Q: What is the target, and where does the binder sit on it?

A: It is a DUF2288 family protein from Oligoflexus, possibly just one domain. The binder, a nanobody, sits against a helix, a nearby strand and an acidic patch. Every effect here is a computed estimate from predicted structures, unconfirmed by experiment.

Q: Here are the sequences, each numbered sequentially rather than by an antibody scheme.

Target: MSQNPELELRPKLAAEVDIAPWSALVRHFAFGRVYVVRPPWDILDAALALHRDDKAAVQEAMTQKRLEQPHDEEVQAWVTTNANFDVLVISPFVLIQVQNDRQT

Starting nanobody: QVQLVESGGGLVRPGGSLRLSCAASGSTFGISIMGWYRQAPGKQRELVARIIRSGNANYADSVKGRFTISRDNAKNAVYLQMNSLKPEDTAVYYCNALDRSYGRISYWGQGTQVTVSS

In silico complex, binder last:
């Protein structure tokens, strides 16, 4: 009997989420590993799509700018503020998402 | 819902040691980060240490080399071993847990007092 892997996978990936300031992410960014997850996607939506190798979902998210490498202008802002991010590694990708203040 | 219960606080002389424990109960499957914060009277709450499920840990500079955080995933527990305690470590210590499964939910314990006094 197979279990429902979707129910187990999302909490499993969520359990690996960390918090890091931009200063801790700069090296990964320099190597091109950092991808920003933007609303309406949550970092776990991106992680699930990448983990499952769902090429169509990933391509659609990139086309819609919900998953992309950081732009130079926002990186400059993050350097100035040393912003904090939710971080999740799905090798070789380092997924980041700006923390949502409404979830305090 | 997740409930966090701290224990292990107390009064200790400078140079002494204490071990704090925090047990999580309830719907704990999506908890990614557990950790300890502290708040001294008249000061803001500050991070002391945090640890993810894989065991990767981060510490405040003021406690590096003296404090060690560890985690027992089977028991849903986090521990803080505090060695070489100083009066400046006096504070209420709070356990914290973060669940990111379906949003961003942070849980806090009620706190345990640590007093380091000569």
């Amino acid at each position: 009997m197979s279990q429902n892997p979707e129910l187990e996978l999302r909490p499993k990936l969520a359990a690996e989420v960390d918090i890091a300031p931009w200063s801790a992410l700069v090296r990964h960014f320099a190597f091109g590993r950092v991808y920003v997850v933007r609303p309406p996607w949550d970092i776990l939506d991106a992680a699930l799509a990448l983990h499952r190798d769902d090429k169509a979902a990933v391509q659609e998210a990139m086309t819609q700018k919900r998953l992309e490498q950081p732009h130079d202008e926002e990186v400059q802002a993050w350097v100035t503020t040393n912003a904090n991010f939710d971080v999740l590694v799905i090798s070789p990708f380092v997924l980041i998402q700006v923390q949502n203040d409404r979830q305090t | 819902q997740v409930q966090l219960v701290e224990s292990g606080g107390g009064l200790v002389r400078p140079g002494g040691s204490l071990r704090l424990s925090c047990a999580a109960s309830g719907s704990t499957f999506g908890i990614s980060i557990m950790g300890w914060y502290r708040q001294a009277p008249g000061k803001q709450r500050e991070l002391v240490a945090r640890i993810i499920r894989s065991g990767n840990a981060n510490y405040a500079d003021s406690v590096k080399g003296r404090f060690t955080i560890s985690r027992d995933n089977a028991k849903n527990a986090v521990y803080l071993q505090m060695n070489s305690l100083k009066p400046e470590d006096t504070a209420v210590y709070y356990c914290n847990a973060l669940d990111r499964s379906y949003g961003r939910i942070s849980y806090w314990g009620q706190g345990t007092q640590v007093t380091v006094s000569s």

Call the best design so far the reference. Does swapping leucine 98 to glutamate leave the target more firmly bound?

A: No, less firmly, the prediction says. Leu98 in CDR3 only grazes the target's Ile19, yet the variant has no reliable placement. A charge may be unwelcome beside that hydrophobic side chain.

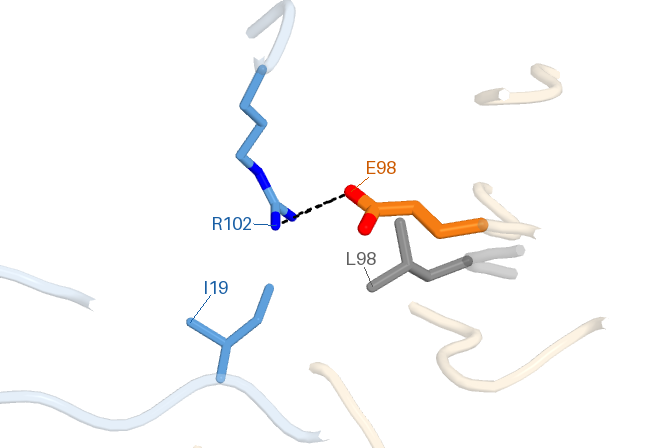
Leucine 98 to glutamate near target Ile19 and Arg102, with the old side chain gray, the new orange and target residues blue. Only one of the repeated predictions is pictured each time, with dashes for its possible hydrogen bonds; only those that persist from model to model count as bonds in the text.

Q: Take isoleucine 52 to leucine, arginine 100 to leucine and serine 101 to aspartate together. Stronger, weaker or unchanged?

A: A weaker binder is predicted, with no dependable pose. In the reference, CDR2's Ile52 rests on the target's Asp18. In CDR3, Ser101 makes a backbone hydrogen bond to target Arg10, and Arg100 forms salt bridges with Asp42 and Asp86. Leucine cannot make those bridges, but no swap is isolated.

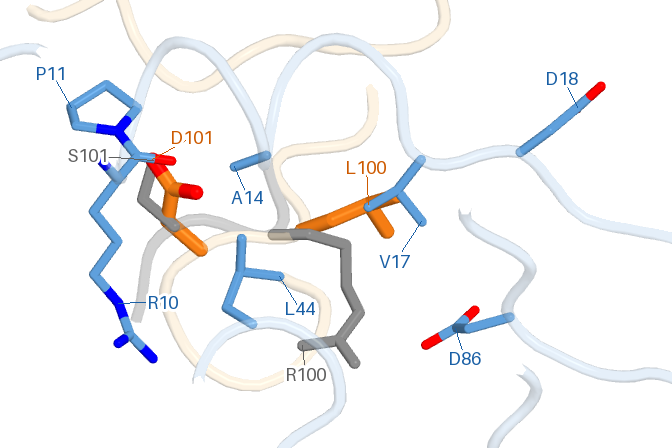
Arginine 100 to leucine and serine 101 to aspartate, overlaid on the reference pose near target Arg10, Val17 and Asp86.

Q: Does isoleucine 31 to leucine leave affinity intact?

A: Yes, predicted affinity is about the same. Either residue at this CDR1 position merely brushes the target's Ala15, although neighbouring Ser32 stops leaning on target Val17. Ile31 stays.

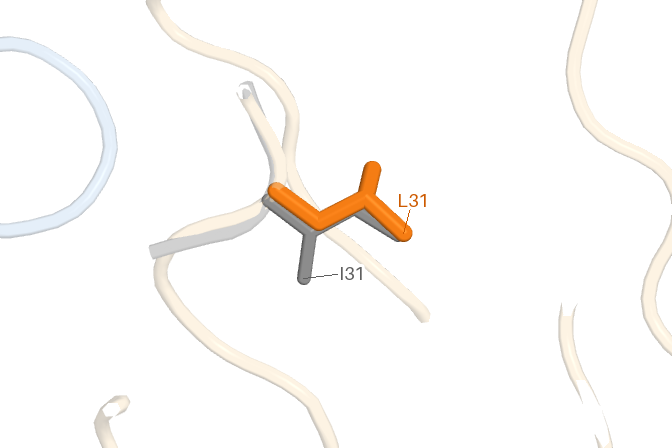
Isoleucine 31 to leucine, with no target residue close enough to draw.

Q: Which way does serine 32 to aspartate shift affinity?

A: Downward, by prediction. Ser32 in CDR1 nestles against the target's Ala15 and Val17, hydrogen bonding to the latter's backbone. With aspartate, no convincing complex forms, perhaps because a larger, charged group fits poorly so near the backbone.

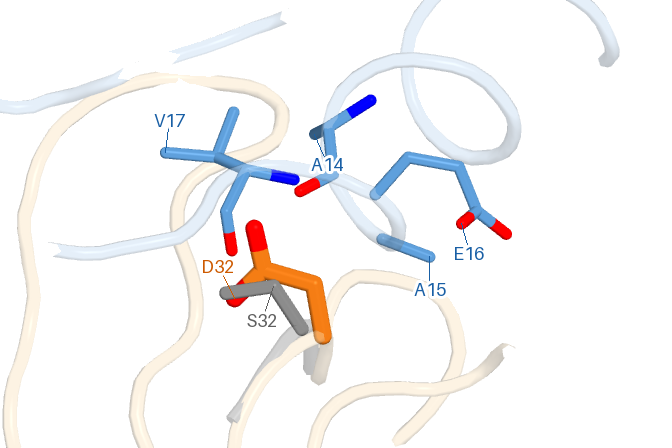
Serine 32 to aspartate, overlaid on the reference pose beside target Ala15, Glu16 and Val17.

Q: How does a variant with serine 32 to aspartate, serine 101 to aspartate and glycine 103 to valine bind?

A: More weakly than the reference, as modelled, again without a settled pose. Gly103 in CDR3 only skims the target's Gln103. Asp32 is harmful by itself, so this says little about the other swaps.

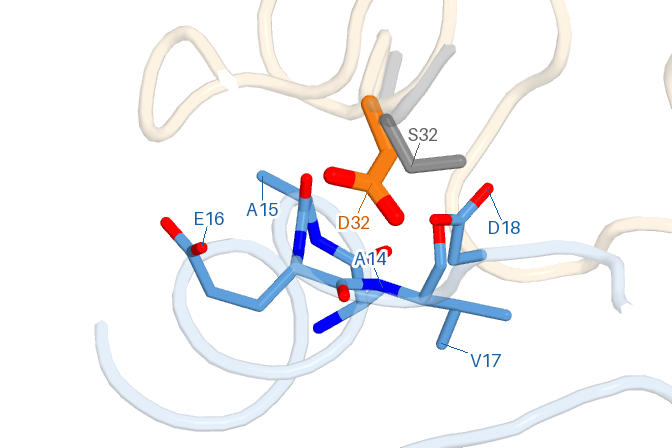
Serine 32 to aspartate, overlaid on the reference pose along target Ala14 to Asp18.

Q: Does serine 54 to tyrosine give a firmer hold?

A: No, the predicted hold is looser and the placement uncertain. Ser54 in CDR2 has no consistent contact to lose, so the contacts leave this unexplained.

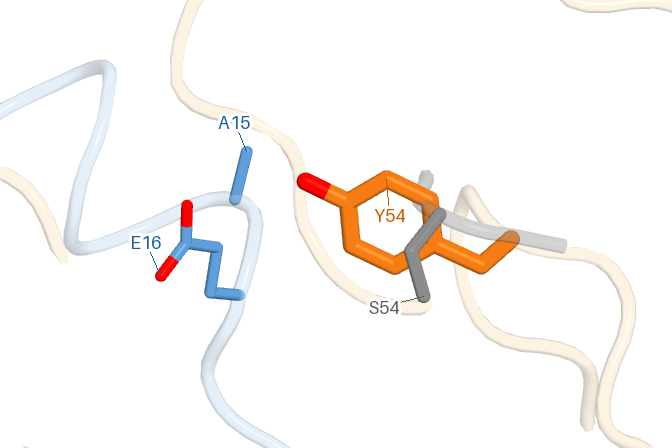
Serine 54 to tyrosine near target Ala15 and Glu16.

Q: How would you class serine 32 to glycine, asparagine 56 to serine and arginine 100 to tyrosine, combined?

A: As a stronger predicted binder, and the new reference. Tyr100 gives up arginine's salt bridges but lies against the target's Ala14, Val17 and Asp86, hydrogen bonding to Asp86. A ring with a hydroxyl plausibly suits this partly greasy, partly acidic surface. Gly32 loses serine's hydrogen bond, position 56 in CDR2 stays unengaged, and the binder's Gly103 gains a backbone hydrogen bond to target Asp42. The credit belongs to the set.

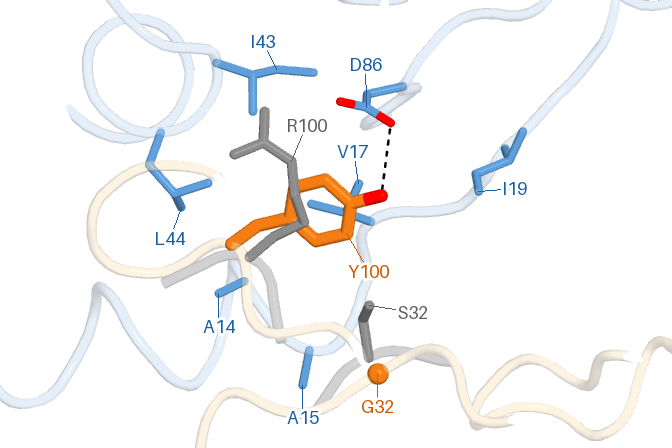
Arginine 100 to tyrosine and serine 32 to glycine, with target Ala14, Ala15, Val17 and Asp86.

Q: Is affinity preserved by arginine 53 to lysine?

A: It actually increases in the prediction, so Lys53 joins the reference. Both residues at this CDR2 position are positive and rest on the target's Ala15, so the contacts do not account for the gain.

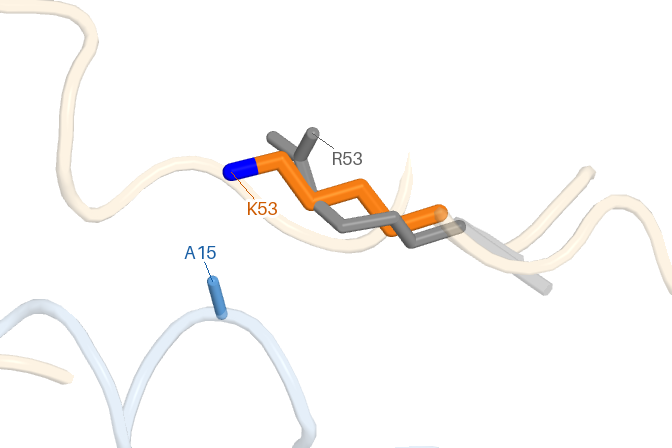
Arginine 53 to lysine beside target Ala15.

Q: Where does lysine 53 to tryptophan send affinity?

A: Sharply downward, according to the prediction, and no trustworthy pose remains. The spot beside the target's Ala15 accepts long, flexible, positive side chains, so a rigid, neutral double ring may fit badly.

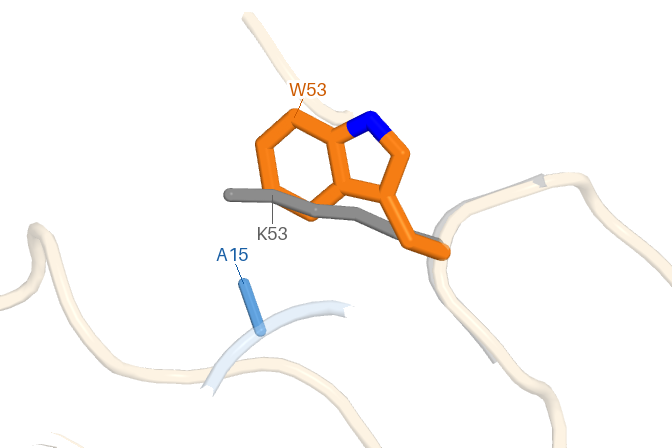
Lysine 53 to tryptophan, overlaid on the reference pose beside target Ala15.

Q: How does arginine 50 to valine compare with the reference?

A: It is predicted to bind more weakly. Valine at this CDR2 position still touches the target's Ile19, but the binder shifts. It gains contacts with target Asp18, Ile43 and Asp86, while losing Lys53's with Ala15, Tyr102's with Arg10 and Gly103's with Asp42. Arginine's length may help position the binder.

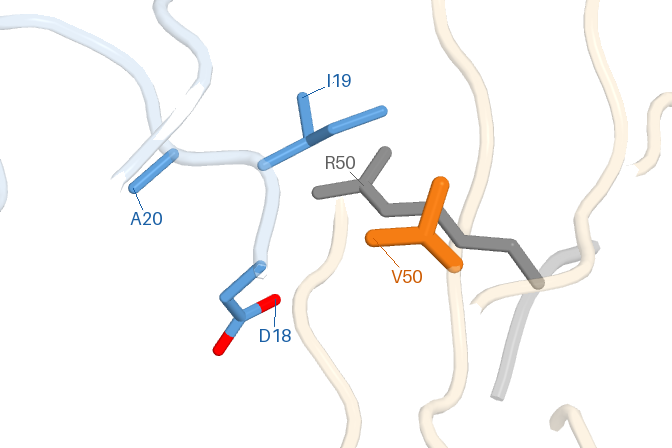
Arginine 50 to valine near target Asp18, Ile19 and Ala20.

Q: Is the target held more firmly after isoleucine 33 to histidine?

A: No, far less firmly in the prediction, which finds no credible arrangement. Ile33 in CDR1 presses against the target's Asp18 and Ile19. A flat, polar ring is probably a poor substitute for that branched, hydrophobic shape.

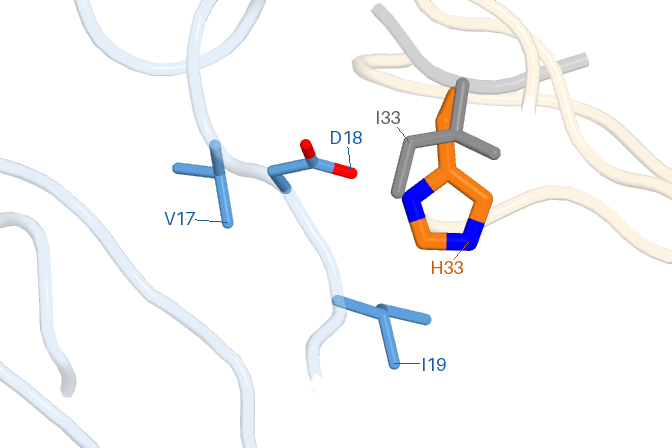
Isoleucine 33 to histidine against target Val17, Asp18 and Ile19.

Q: Is isoleucine 52 to glycine stronger, weaker or no different?

A: Much stronger, as computed, and it becomes the reference. Ile52 rests on the target's Asp18, whereas glycine scarcely reaches it, and the binder moves. Arg50 leaves target Ile19 for a salt bridge with Asp86. Lys53 trades its packing on Ala15 for hydrogen bonds to that residue's backbone and to Asp18, while Gly103 releases Asp42. Removing the side chain seems to let CDR2 settle against the target's strand.

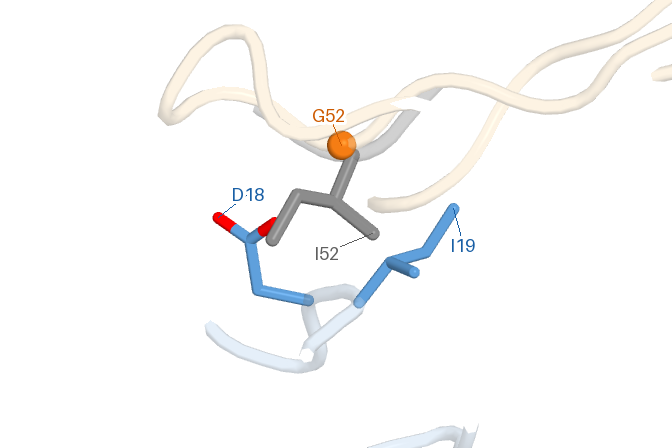
Isoleucine 52 to glycine near target Asp18 and Ile19, with the old binder overlaid on the new pose.

Q: Does affinity survive arginine 50 to alanine?

A: No, predicted affinity drops steeply. Alanine only grazes the target's Ile19 and cannot bridge to Asp86. Lys53's hydrogen bonds go too, as does Phe29's contact with target Lys12, suggesting that Arg50 anchors the wider arrangement.

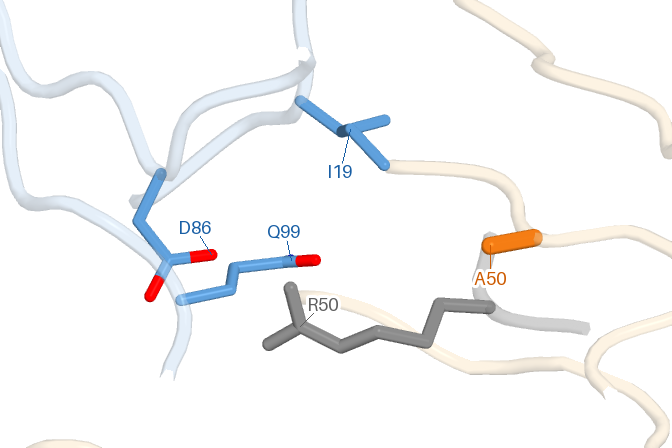
Arginine 50 to alanine, with target Ile19, Asp86 and Gln99.

Q: Which direction for phenylalanine 29 to isoleucine, glycine 30 to serine and serine 56 to phenylalanine?

A: Far downward, by prediction. In CDR1, Phe29 covers the target's Pro11 and Lys12; isoleucine makes only glancing contact, though Ser30 meets Pro11. Ser56 by now hydrogen bonds to the backbone of target Ile19, and phenylalanine exchanges that bond for packing along Ile19, Ala20 and Pro21. The binder's Tyr102 also leaves target Leu7 and Arg10. The lost hydrogen bond may matter, but the swaps are not separated.

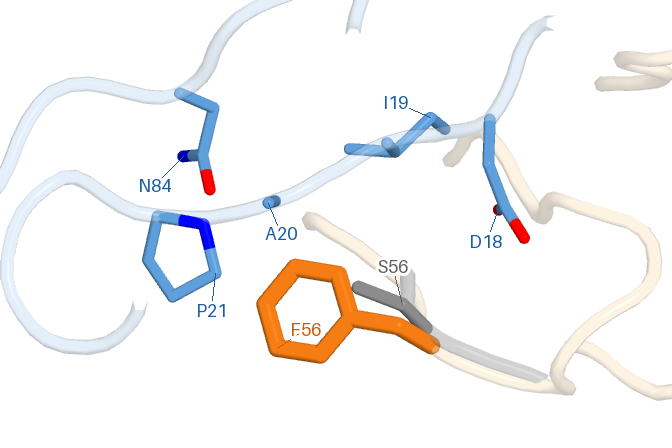
Serine 56 to phenylalanine beside target Ile19, Ala20, Pro21 and Asn84.

Q: Describe binding with phenylalanine 29 to valine, isoleucine 33 to arginine and arginine 104 to serine.

A: It is modelled as much weaker than the reference. Val29 loses the target's Pro11 and Lys12. Arg33 gives up Val17 and Asp18 and forms a salt bridge with Asp86, while Arg50 turns to target Asp101. In CDR3, position 104 switches its hydrogen bonding from target Gln99 to Asp42, and Tyr102 again leaves the helix. The arginines may compete for Asp86, though any of the swaps could contribute.

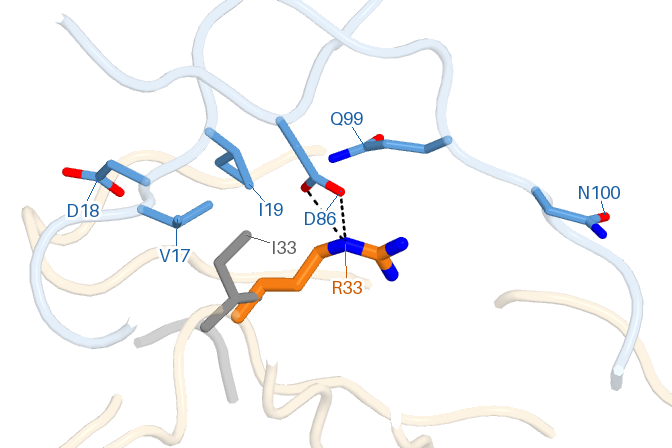
Isoleucine 33 to arginine among target Val17, Asp18, Ile19, Asp86 and Gln99.

Q: Do arginine 50 to threonine, glycine 103 to leucine and serine 106 to lysine tighten the grip?

A: No, the predicted grip is far looser, with no reliable pose. In CDR3, Gly103 lies just within reach of the target's Asp42, and Ser106 makes no lasting contact. Threonine cannot supply Arg50's salt bridge, which could suffice as an explanation, leaving the other swaps unjudged.

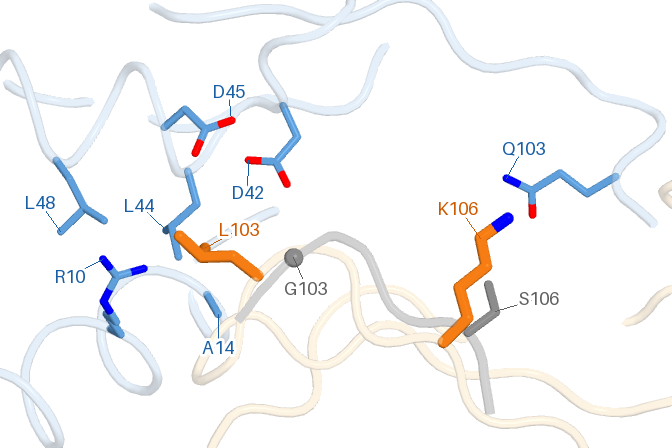
Glycine 103 to leucine and serine 106 to lysine, overlaid on the reference pose near target Arg10, Asp42 and Leu44.

Q: Is phenylalanine 29 to glutamate stronger, weaker or unchanged?

A: Essentially unchanged in the prediction, so Phe29 stays. Glutamate loses the ring's packing on the target's Pro11 and Lys12, and the binder's Lys53, Ser56 and Ser101 each shed a contact. The ring therefore looks dispensable, and its removal may not explain the earlier losses.

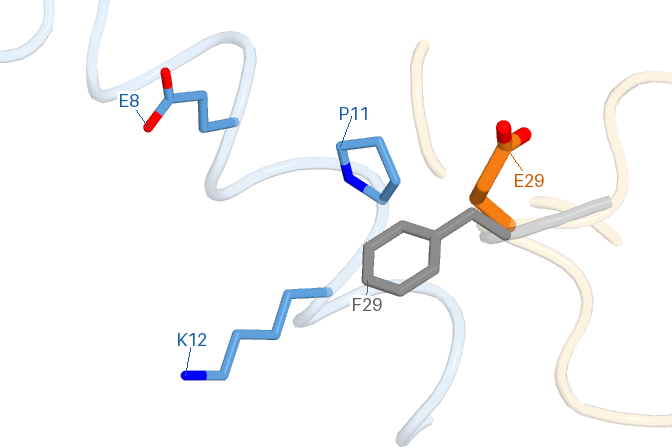
Phenylalanine 29 to glutamate near target Glu8, Pro11 and Lys12.

Q: Which design is best overall?

A: The one carrying Gly32, Gly52, Lys53, Ser56 and Tyr100. It is predicted to bind far better than the start, with a confidently modelled interface.

Its sequence: QVQLVESGGGLVRPGGSLRLSCAASGSTFGIGIMGWYRQAPGKQRELVARIGKSGSANYADSVKGRFTISRDNAKNAVYLQMNSLKPEDTAVYYCNALDYSYGRISYWGQGTQVTVSS

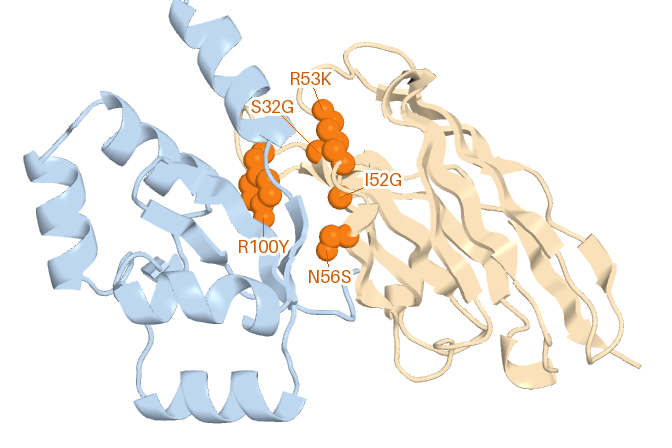
The final complex, with the target pale blue, the binder pale orange and side chains that differ from the start as orange spheres.

Q: What does this target want from a binder?

A: The predictions favor a close fit along the target's Val17 to Ile19: hydrophobic Ile33, room left by Gly52, and hydrogen bonds from Lys53, Ser54 and Ser56. Around target Asp86, they favor Arg50's positive charge and Tyr100's ring and hydroxyl, though tyrosine is only tried alongside other swaps. The binder's Ser101 and Tyr102 hold the helix near Arg10, and Arg104 reaches target Gln99, but none is varied alone. Positions 29 and 31 tolerate glutamate and leucine respectively.

The predictions argue against shortening Arg50, acidic residues at 32 or 98, histidine at 33, and large rings at 53 or 54. They also show that removing a side chain can help when it lets its neighbours reach the target.